# Mutants of a minibinder against dihydrofolate reductase

Target, dihydrofolate reductase from Actinomycetes: MTRTGADVLTTLVVAADEDDVIGADGDLPWRLPSDLRRFKALTTGAVVVAGRRTHESIVTRLGRPLPGRLTVVATRRAGLPVPDGALTQPDVPQALHTARTIAAFTGRDECFVIGGAEIYAQALPEVRRIQLTRVHARVGGDTVLPAGWLTGFERTAGERVEGDALPYTVETYERS

Starting binder: MTKFERLKELAKKLGPAFIVQIQVLYAFALLAPKMSDEEFDKIVERVKKTKSTSEILRLFNSQ

Structure prediction before any mutation:
């Protein structure tokens, strides 16, 4: 089977509470170490697409870019600083094209969209799989996924996880 | 031998521990096509020696 950029799956990875809240005040409203380990295992060696604020938040929290991943930052703000350790592309379609092309060259069959809310919304037309961490809480926050964002997707898997700071279910959605 | 062919050979030699370095070098080859082979080779050697990619990525972002 010949792998090209067109054969690389675009997967959206997100954690959201029962109200589709994904953030509050520029940060995550929870800390779920087991979900972070799953995210690392899922995305290590992959190319990931993020917005500027998401990449900046990662660098602030970790002191470095996501290790073991190449980040492509989608940003129309040419000339504005982006923290070190990322490629930039002028918009989401170009960032996804670049991510898929690089993934294919290195034998990867998936690239990932990792946020934030504006990037998720712009990427959805190209997304074919969603890995959703459904956090069983209603935390209240100012950053919410767009209404109807799961339209056209079918849940194909779910696994409830207990024992972290909040209970959650890892759900897989495929475009139908 | 093209930049892309040389990167495929390098990826085989270095193995999966270097996948991100190869991804960065390929991105450089893809996005800076007017760079000479000699300039590209210098970047390849720098990345191989240090494993640091942040300085190299700054060059893309400062265009």

All structures and effects described here were predicted by computation, and none was verified by measurement.

## Tryptophan in place of Ala27 and threonine in place of Ser54

In the starting binder, which was the first reference, Ala27 in helix 2 lay against target Leu87, and Ser54 in helix 4 grazed target Asp84 and Gly85. In the predictions, tryptophan and threonine in their place appeared to compromise binding severely. The mutant could not be placed reliably on the target. The indole may have been too bulky, but neither mutation was tested alone.

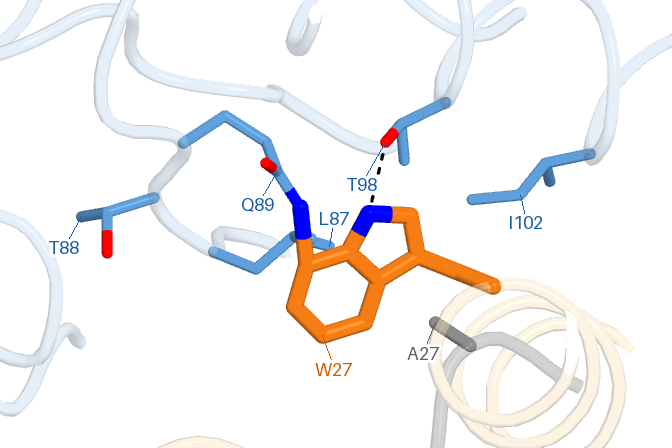
Tryptophan (orange) in place of Ala27 (gray), with target residues including Leu87, Thr98 and Ile102 (blue). Only one of the repeated predictions is pictured each time, with dashes for its possible hydrogen bonds; some don't hold up in repeat predictions, and the text doesn't count them.

## Phenylalanine in place of Lys8

Binder Lys8, in helix 1, rested against target Phe105. Phenylalanine in its place greatly weakened predicted binding. No dependable binding geometry emerged, so the cause remained unclear, although the mutation exchanged a flexible, charged chain for a rigid ring.

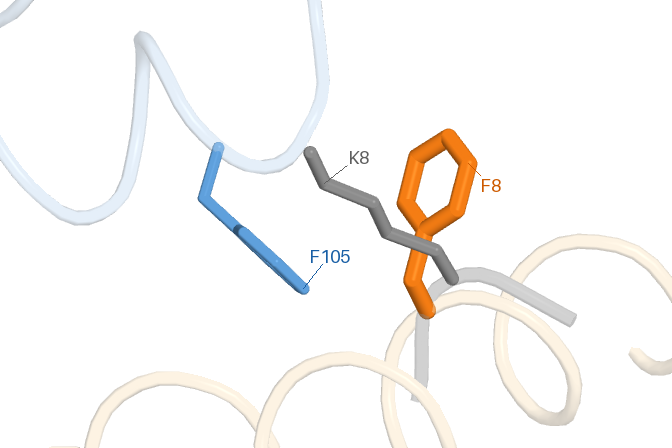
Phenylalanine in place of Lys8, overlaid on the reference pose beside target Phe105.

## Tryptophan in place of Gln23

Binder Gln23, in helix 2, hydrogen-bonded to target Thr106 and the Gly45 backbone, and touched target Ile102 and Thr106. The tryptophan form was predicted to perform worse than the reference. Its position on the target was uncertain, but a large indole probably could not reproduce the hydrogen bonds of a slender amide.

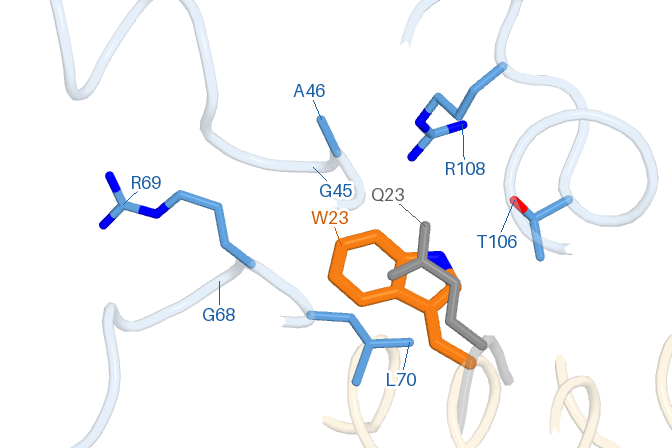
Tryptophan in place of Gln23, with target Gly45, Ala46, Leu70 and Thr106.

## Aspartate in place of Ser54

Binder Ser54 made only marginal contact with target Asp84 and Gly85. With aspartate in its place, predicted binding stayed about flat, and the mutation was not kept. Asp54 lay against target Arg64 and formed a salt bridge with it. The cost of removing water from both charges may have offset their attraction.

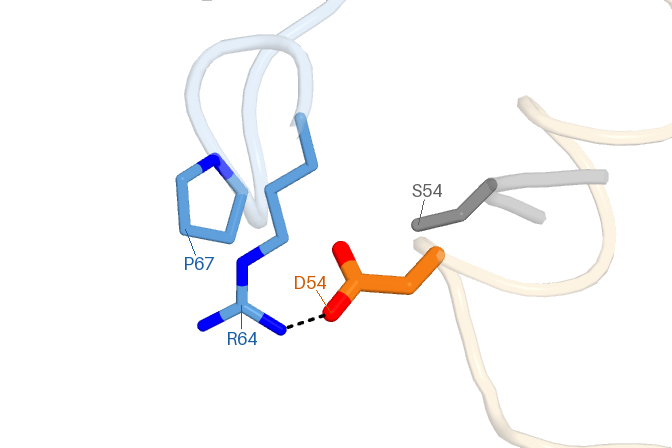
Aspartate in place of Ser54, with target Arg64 and Pro67 and the earlier binder overlaid on the new pose.

## Glycine in place of Asn61

Binder Asn61, in helix 4, hydrogen-bonded to the backbone of target Ala86 and Thr88 and to the Thr88 side chain. As modelled, glycine in its place appeared to compromise binding. The complex was poorly defined, plausibly because glycine had no side chain to make those bonds.

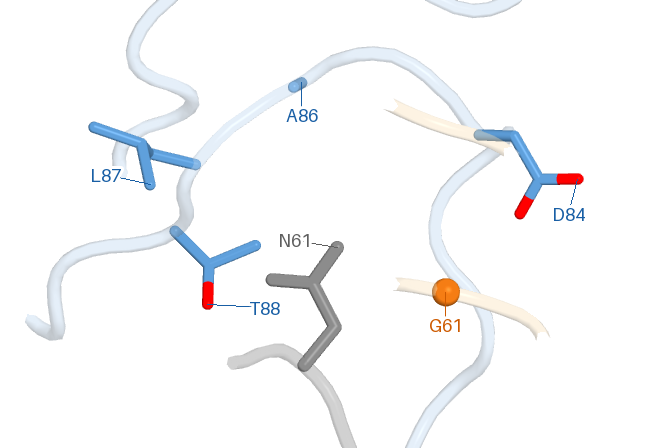
Glycine in place of Asn61, overlaid on the reference pose with target Ala86, Leu87 and Thr88.

## Leucine in place of Ser54

Leucine was put in place of binder Ser54, which skimmed target Asp84 and Gly85. The mutation weakened computed binding and gave no trustworthy pose. Since serine and aspartate fared alike, this peripheral site may have preferred a small polar residue to a larger hydrophobic one.

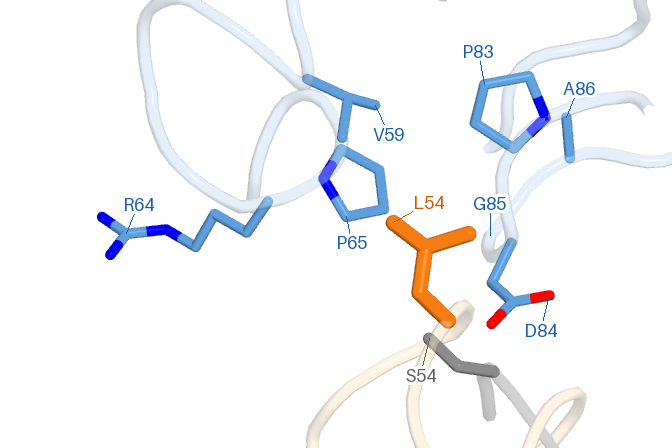
Leucine in place of Ser54, overlaid on the reference pose with target Arg64, Asp84 and Gly85.

## Leucine in place of Gln23

Binder Gln23 combined contact with target Ile102 and hydrogen bonds to target Gly45 and Thr106. The leucine form performed worse than the reference in the predictions, and its contacts could not be assigned. Leucine, like tryptophan, lacked the amide, which suggested that hydrophobic contact alone was insufficient here.

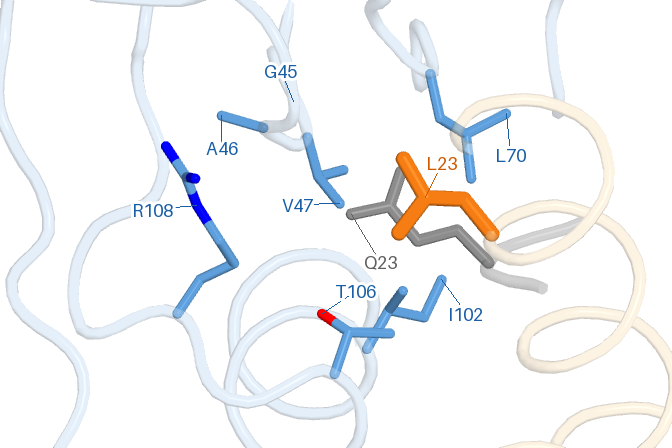
Leucine in place of Gln23, with target Gly45, Val47, Ile102 and Thr106.

## Arginine in place of Tyr26

Binder Tyr26, in helix 2, covered Thr101, Ile102 and Phe105 on a target helix. With arginine in its place, predicted binding fell sharply. The mutant had no well-defined orientation on the target. A charged group was probably ill suited to this largely nonpolar patch.

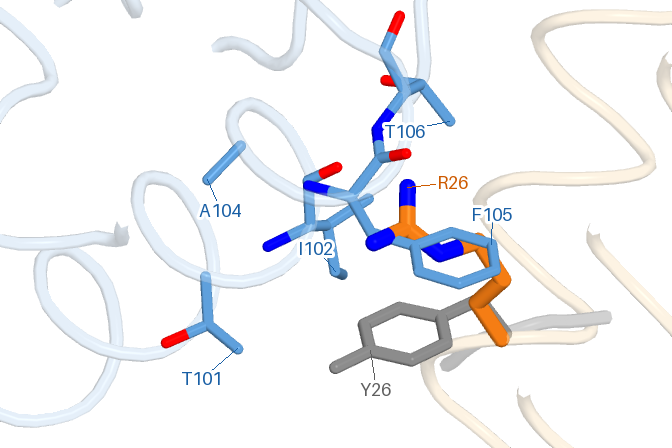
Arginine in place of Tyr26, overlaid on the reference pose with target Thr101, Ile102 and Phe105.

## Lysine in place of Ala11

Binder Ala11, in helix 1, had no consistent contact with the target. In the calculations, lysine in its place appeared to boost binding, and this mutant became the reference. Lys11 hydrogen-bonded to the backbone of target Phe105, while binder Gln23 gained contact with target Val47 and binder Asn61 with target Val82. The long side chain probably helped by carrying a donor to a carbonyl beyond the reach of alanine.

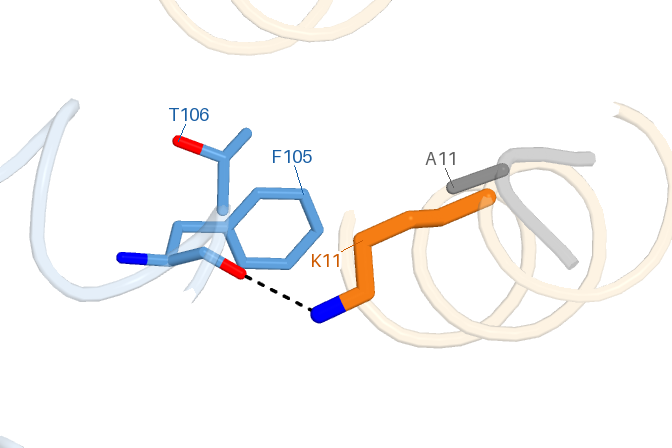
Lysine in place of Ala11, with target Phe105 and Thr106.

## Leucine in place of Phe60

Binder Phe60, in helix 4, sat against Leu87 on a target strand. Leucine in its place greatly strengthened predicted binding and was carried forward with Lys11.

Leu60 still touched target Leu87. Binder Ala27 switched from target Leu87 to Ile102, binder Asn61 traded close contact with target Val82 for Thr88, and binder Arg58 settled against target Asp84. The smaller hydrophobic side chain may have let helices 2 and 4 seat more comfortably.

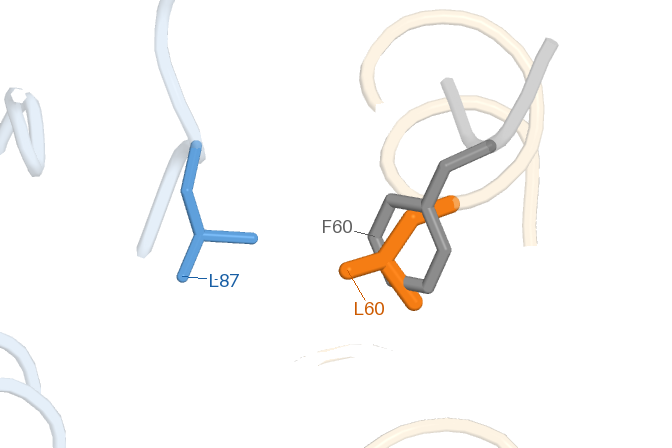
Leucine in place of Phe60, with target Leu87.

## Histidine in place of Ile22 and valine in place of Asn61

Binder Ile22, in helix 2, touched target Phe105, and binder Asn61 engaged target Ala86, Leu87 and Thr88. The form with histidine and valine at these sites was predicted to perform far worse than the reference. No reliable complex was obtained. Valine could not supply the amide's hydrogen bonds, and histidine made a hydrophobic contact more polar, but their effects could not be separated.

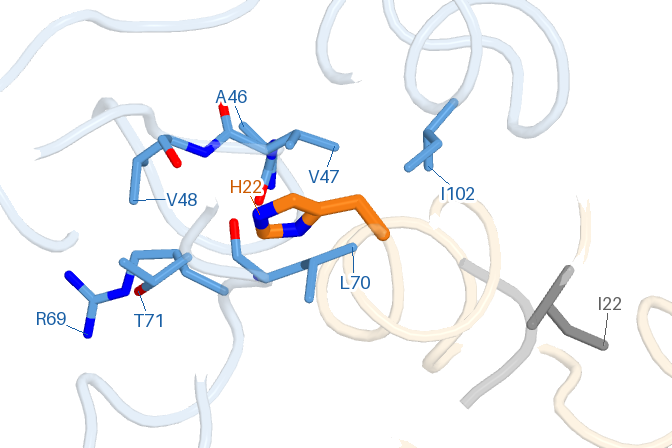
Histidine in place of Ile22, overlaid on the reference pose with target Val47, Leu70 and Ile102.

## Alanine in place of Lys11 and arginine in place of Tyr26

Binder Lys11 bonded to the backbone of target Phe105, and binder Tyr26 lay over target Thr101, Ile102 and Phe105. When alanine and arginine replaced them, computed binding dropped steeply, and the pose was unresolved. Both probably contributed, since alanine had been less favorable than lysine and Arg26 had been damaging alone.

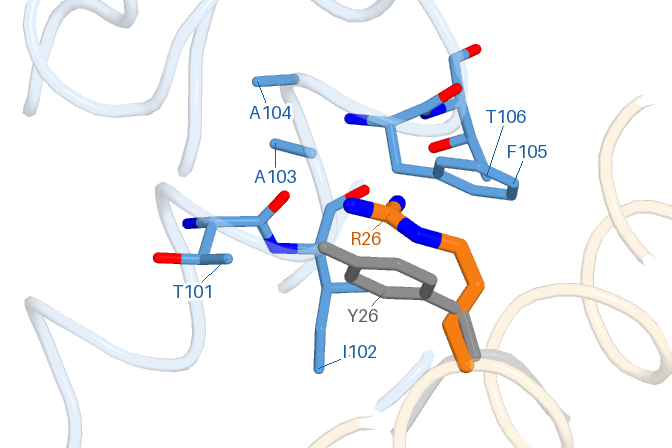
Arginine in place of Tyr26, overlaid on the reference pose with target Thr101 through Thr106.

## Glutamine in place of Leu31

Binder Leu31, in helix 2, contacted target Leu87 in the reference. According to the model, glutamine in its place appeared to impair binding. Gln31 found no stable partner, and binder Ile19, Ala27 and Leu30 lost contact with target Gly45, Ile102 and Thr101, respectively. Removing one hydrophobic support seemed to loosen much of the helix from the target.

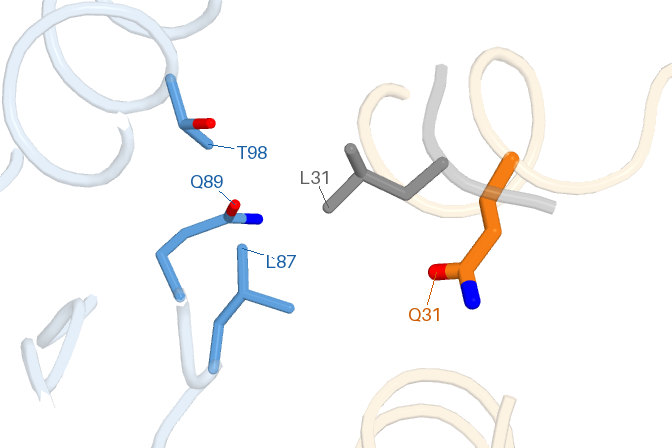
Glutamine in place of Leu31, with target Leu87, Gln89 and Thr98.

## Phenylalanine in place of Asn61

Binder Asn61 lay along target Leu87 and Thr88 and hydrogen-bonded to target Ala86 and Thr88. Phenylalanine in its place weakened predicted binding severely and left the placement in doubt. Like glycine and valine, it offered no side-chain hydrogen bonds, and its bulk may have added a steric penalty.

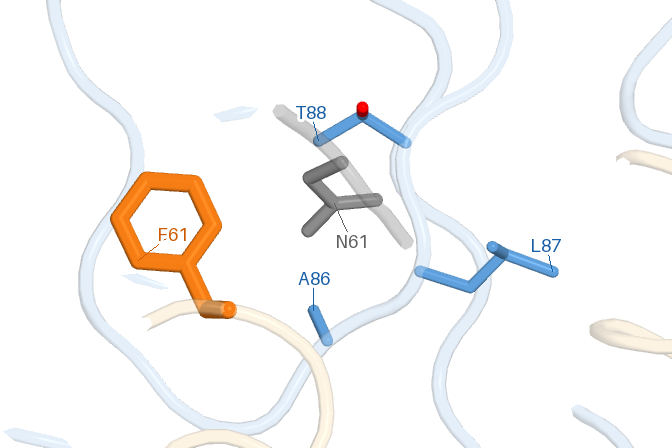
Phenylalanine in place of Asn61, overlaid on the reference pose with target Ala86, Leu87 and Thr88.

## Glycine in place of both Tyr26 and Lys51

Binder Tyr26 contacted target Thr101, Ile102 and Phe105, whereas Lys51, in a binder loop, had no persistent target contact. The double glycine form was predicted to perform better than the reference and replaced it.

Gly26 only brushed those target residues, and Gly51 remained uninvolved. Binder Phe4 and Lys11 gained packing against target Phe105. Binder Gln23 exchanged its hydrogen bond to target Thr106 for one to the target Ala46 backbone, and both it and binder Ile19 lost packing against Thr106. Removing the ring may have let helix 1 close around target Phe105, although neither mutation was isolated.

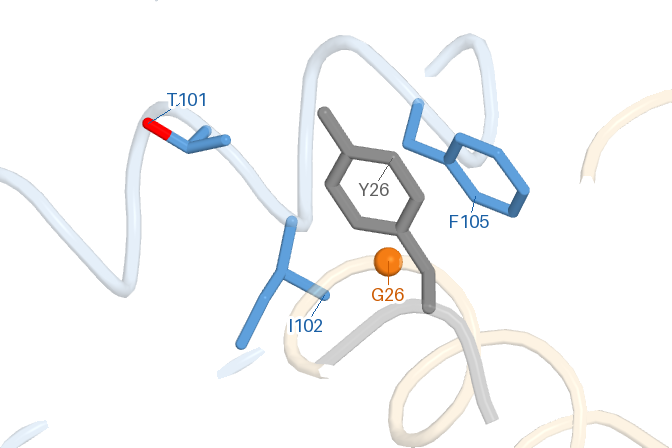
Glycine in place of Tyr26, with target Thr101, Ile102 and Phe105.

## Alanine in place of Gly26

Binder Gly26 lay in light contact with target Thr101, Ile102 and Phe105. With alanine in its place, predicted binding went down sharply. Ala26 pressed against target Phe105, while binder Lys11 lost its hydrogen bond and packing there and binder Ile22 left target Thr106. New contacts of binder Leu31 with target Leu87 and binder Asn61 with target Thr88 did not compensate. Even a methyl group seemed enough to shift the binder.

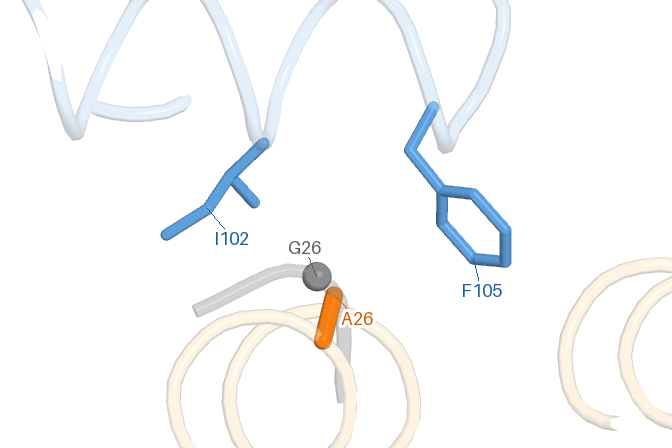
Alanine in place of Gly26, with target Ile102 and Phe105.

## Methionine in place of Lys11

Binder Lys11 both lay against target Phe105 and bonded to its backbone. In the predictions, methionine in its place appeared to compromise binding heavily. Met11 touched target Thr106 instead. Despite some gains elsewhere, binder Leu25 lost target Phe105, and binder Asn61 lost target Val82 and Leu87. Methionine had similar reach but no donor, which pointed to the importance of the lysine amino group.

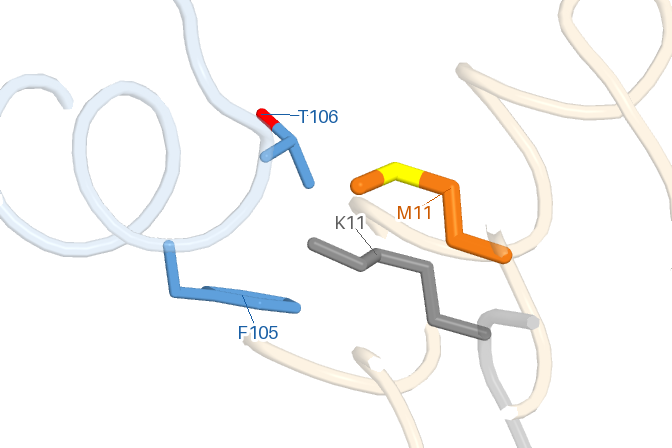
Methionine in place of Lys11, with target Phe105 and Thr106.

## Arginine in place of Val20

Binder Val20, in helix 2, nestled against Gly68 and Leu70 in a target loop. Arginine in its place weakened modelled binding. Arg20 contacted target Arg69 and hydrogen-bonded to the target Gly85 backbone, while binder Ile19 lost target Gly45. The new bond probably did not repay the loss of compact hydrophobic packing and the proximity of like charges.

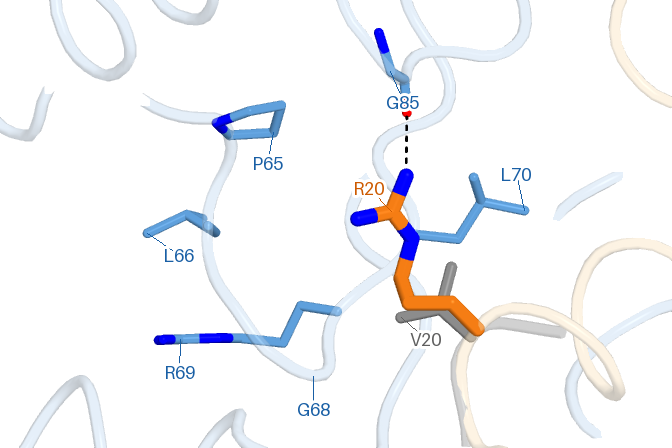
Arginine in place of Val20, with target Gly68, Arg69, Leu70 and Gly85.

## Valine in place of Gly26

Binder Gly26 scarcely reached target Thr101, Ile102 and Phe105. The valine form was predicted to perform worse than the reference. Val26 met target Ile102 and Phe105, binder Leu31 met target Leu87, and binder Arg58 formed a salt bridge with target Asp84. However, binder Lys11 moved from target Phe105 to Thr106, losing its hydrogen bond, and binder Ile22 lost target Thr106. Alanine had caused the same losses, suggesting a shared cause, but the contacts did not clearly explain why the larger valine cost less.

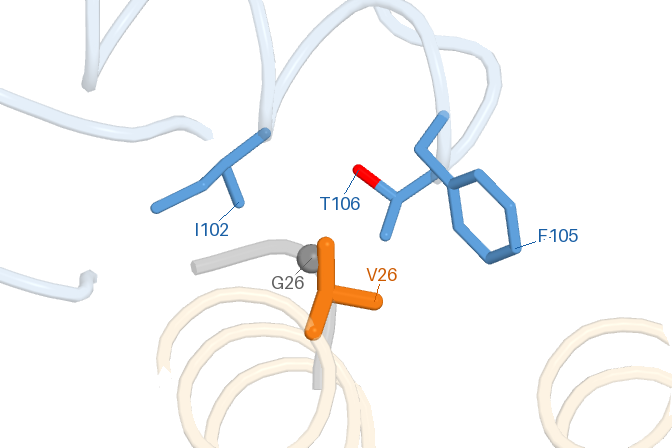
Valine in place of Gly26, with target Ile102, Phe105 and Thr106.

## Final design and target preferences

The best design carried lysine in place of Ala11, leucine in place of Phe60, and glycine in place of both Tyr26 and Lys51. It was predicted to bind far better than the starting binder, through a confidently modelled interface.

Final binder: MTKFERLKELKKKLGPAFIVQIQVLGAFALLAPKMSDEEFDKIVERVKKTGSTSEILRLLNSQ

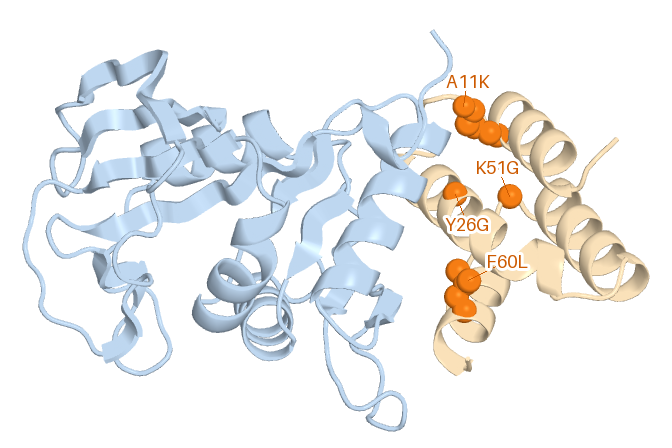
The final complex, with the target pale blue, the binder pale orange and side chains that differ from the start as orange spheres.

The predictions favored polar side chains that reached the target's backbone: binder Lys11 to target Phe105, binder Gln23 to target Gly45, Ala46 and Leu70, and binder Asn61 to target Ala86 and Thr88. Every mutant that replaced one of these three fared worse.

Around those anchors, the favored contacts were largely nonpolar. Binder Phe4, Leu7 and Leu25 surrounded target Phe105, together with the chains of binder Lys8 and Lys11. Binder Ile19, Val20 and Val24 covered the target loop containing Gly68 and Leu70, and binder Ile22, Ala27 and Leu30 lined the target helix. Binder Leu57 and Leu60 met target Leu87, with leucine much preferred to phenylalanine at position 60. Glycine suited binder position 26 better than alanine or valine, apparently by letting Lys11 keep its hold.

The predictions argued against arginine at binder positions 20 and 26, phenylalanine at 8, glutamine at 31 and leucine at 54. An added salt bridge or hydrophobic contact did not by itself improve predicted binding, particularly when an existing backbone hydrogen bond was lost in exchange.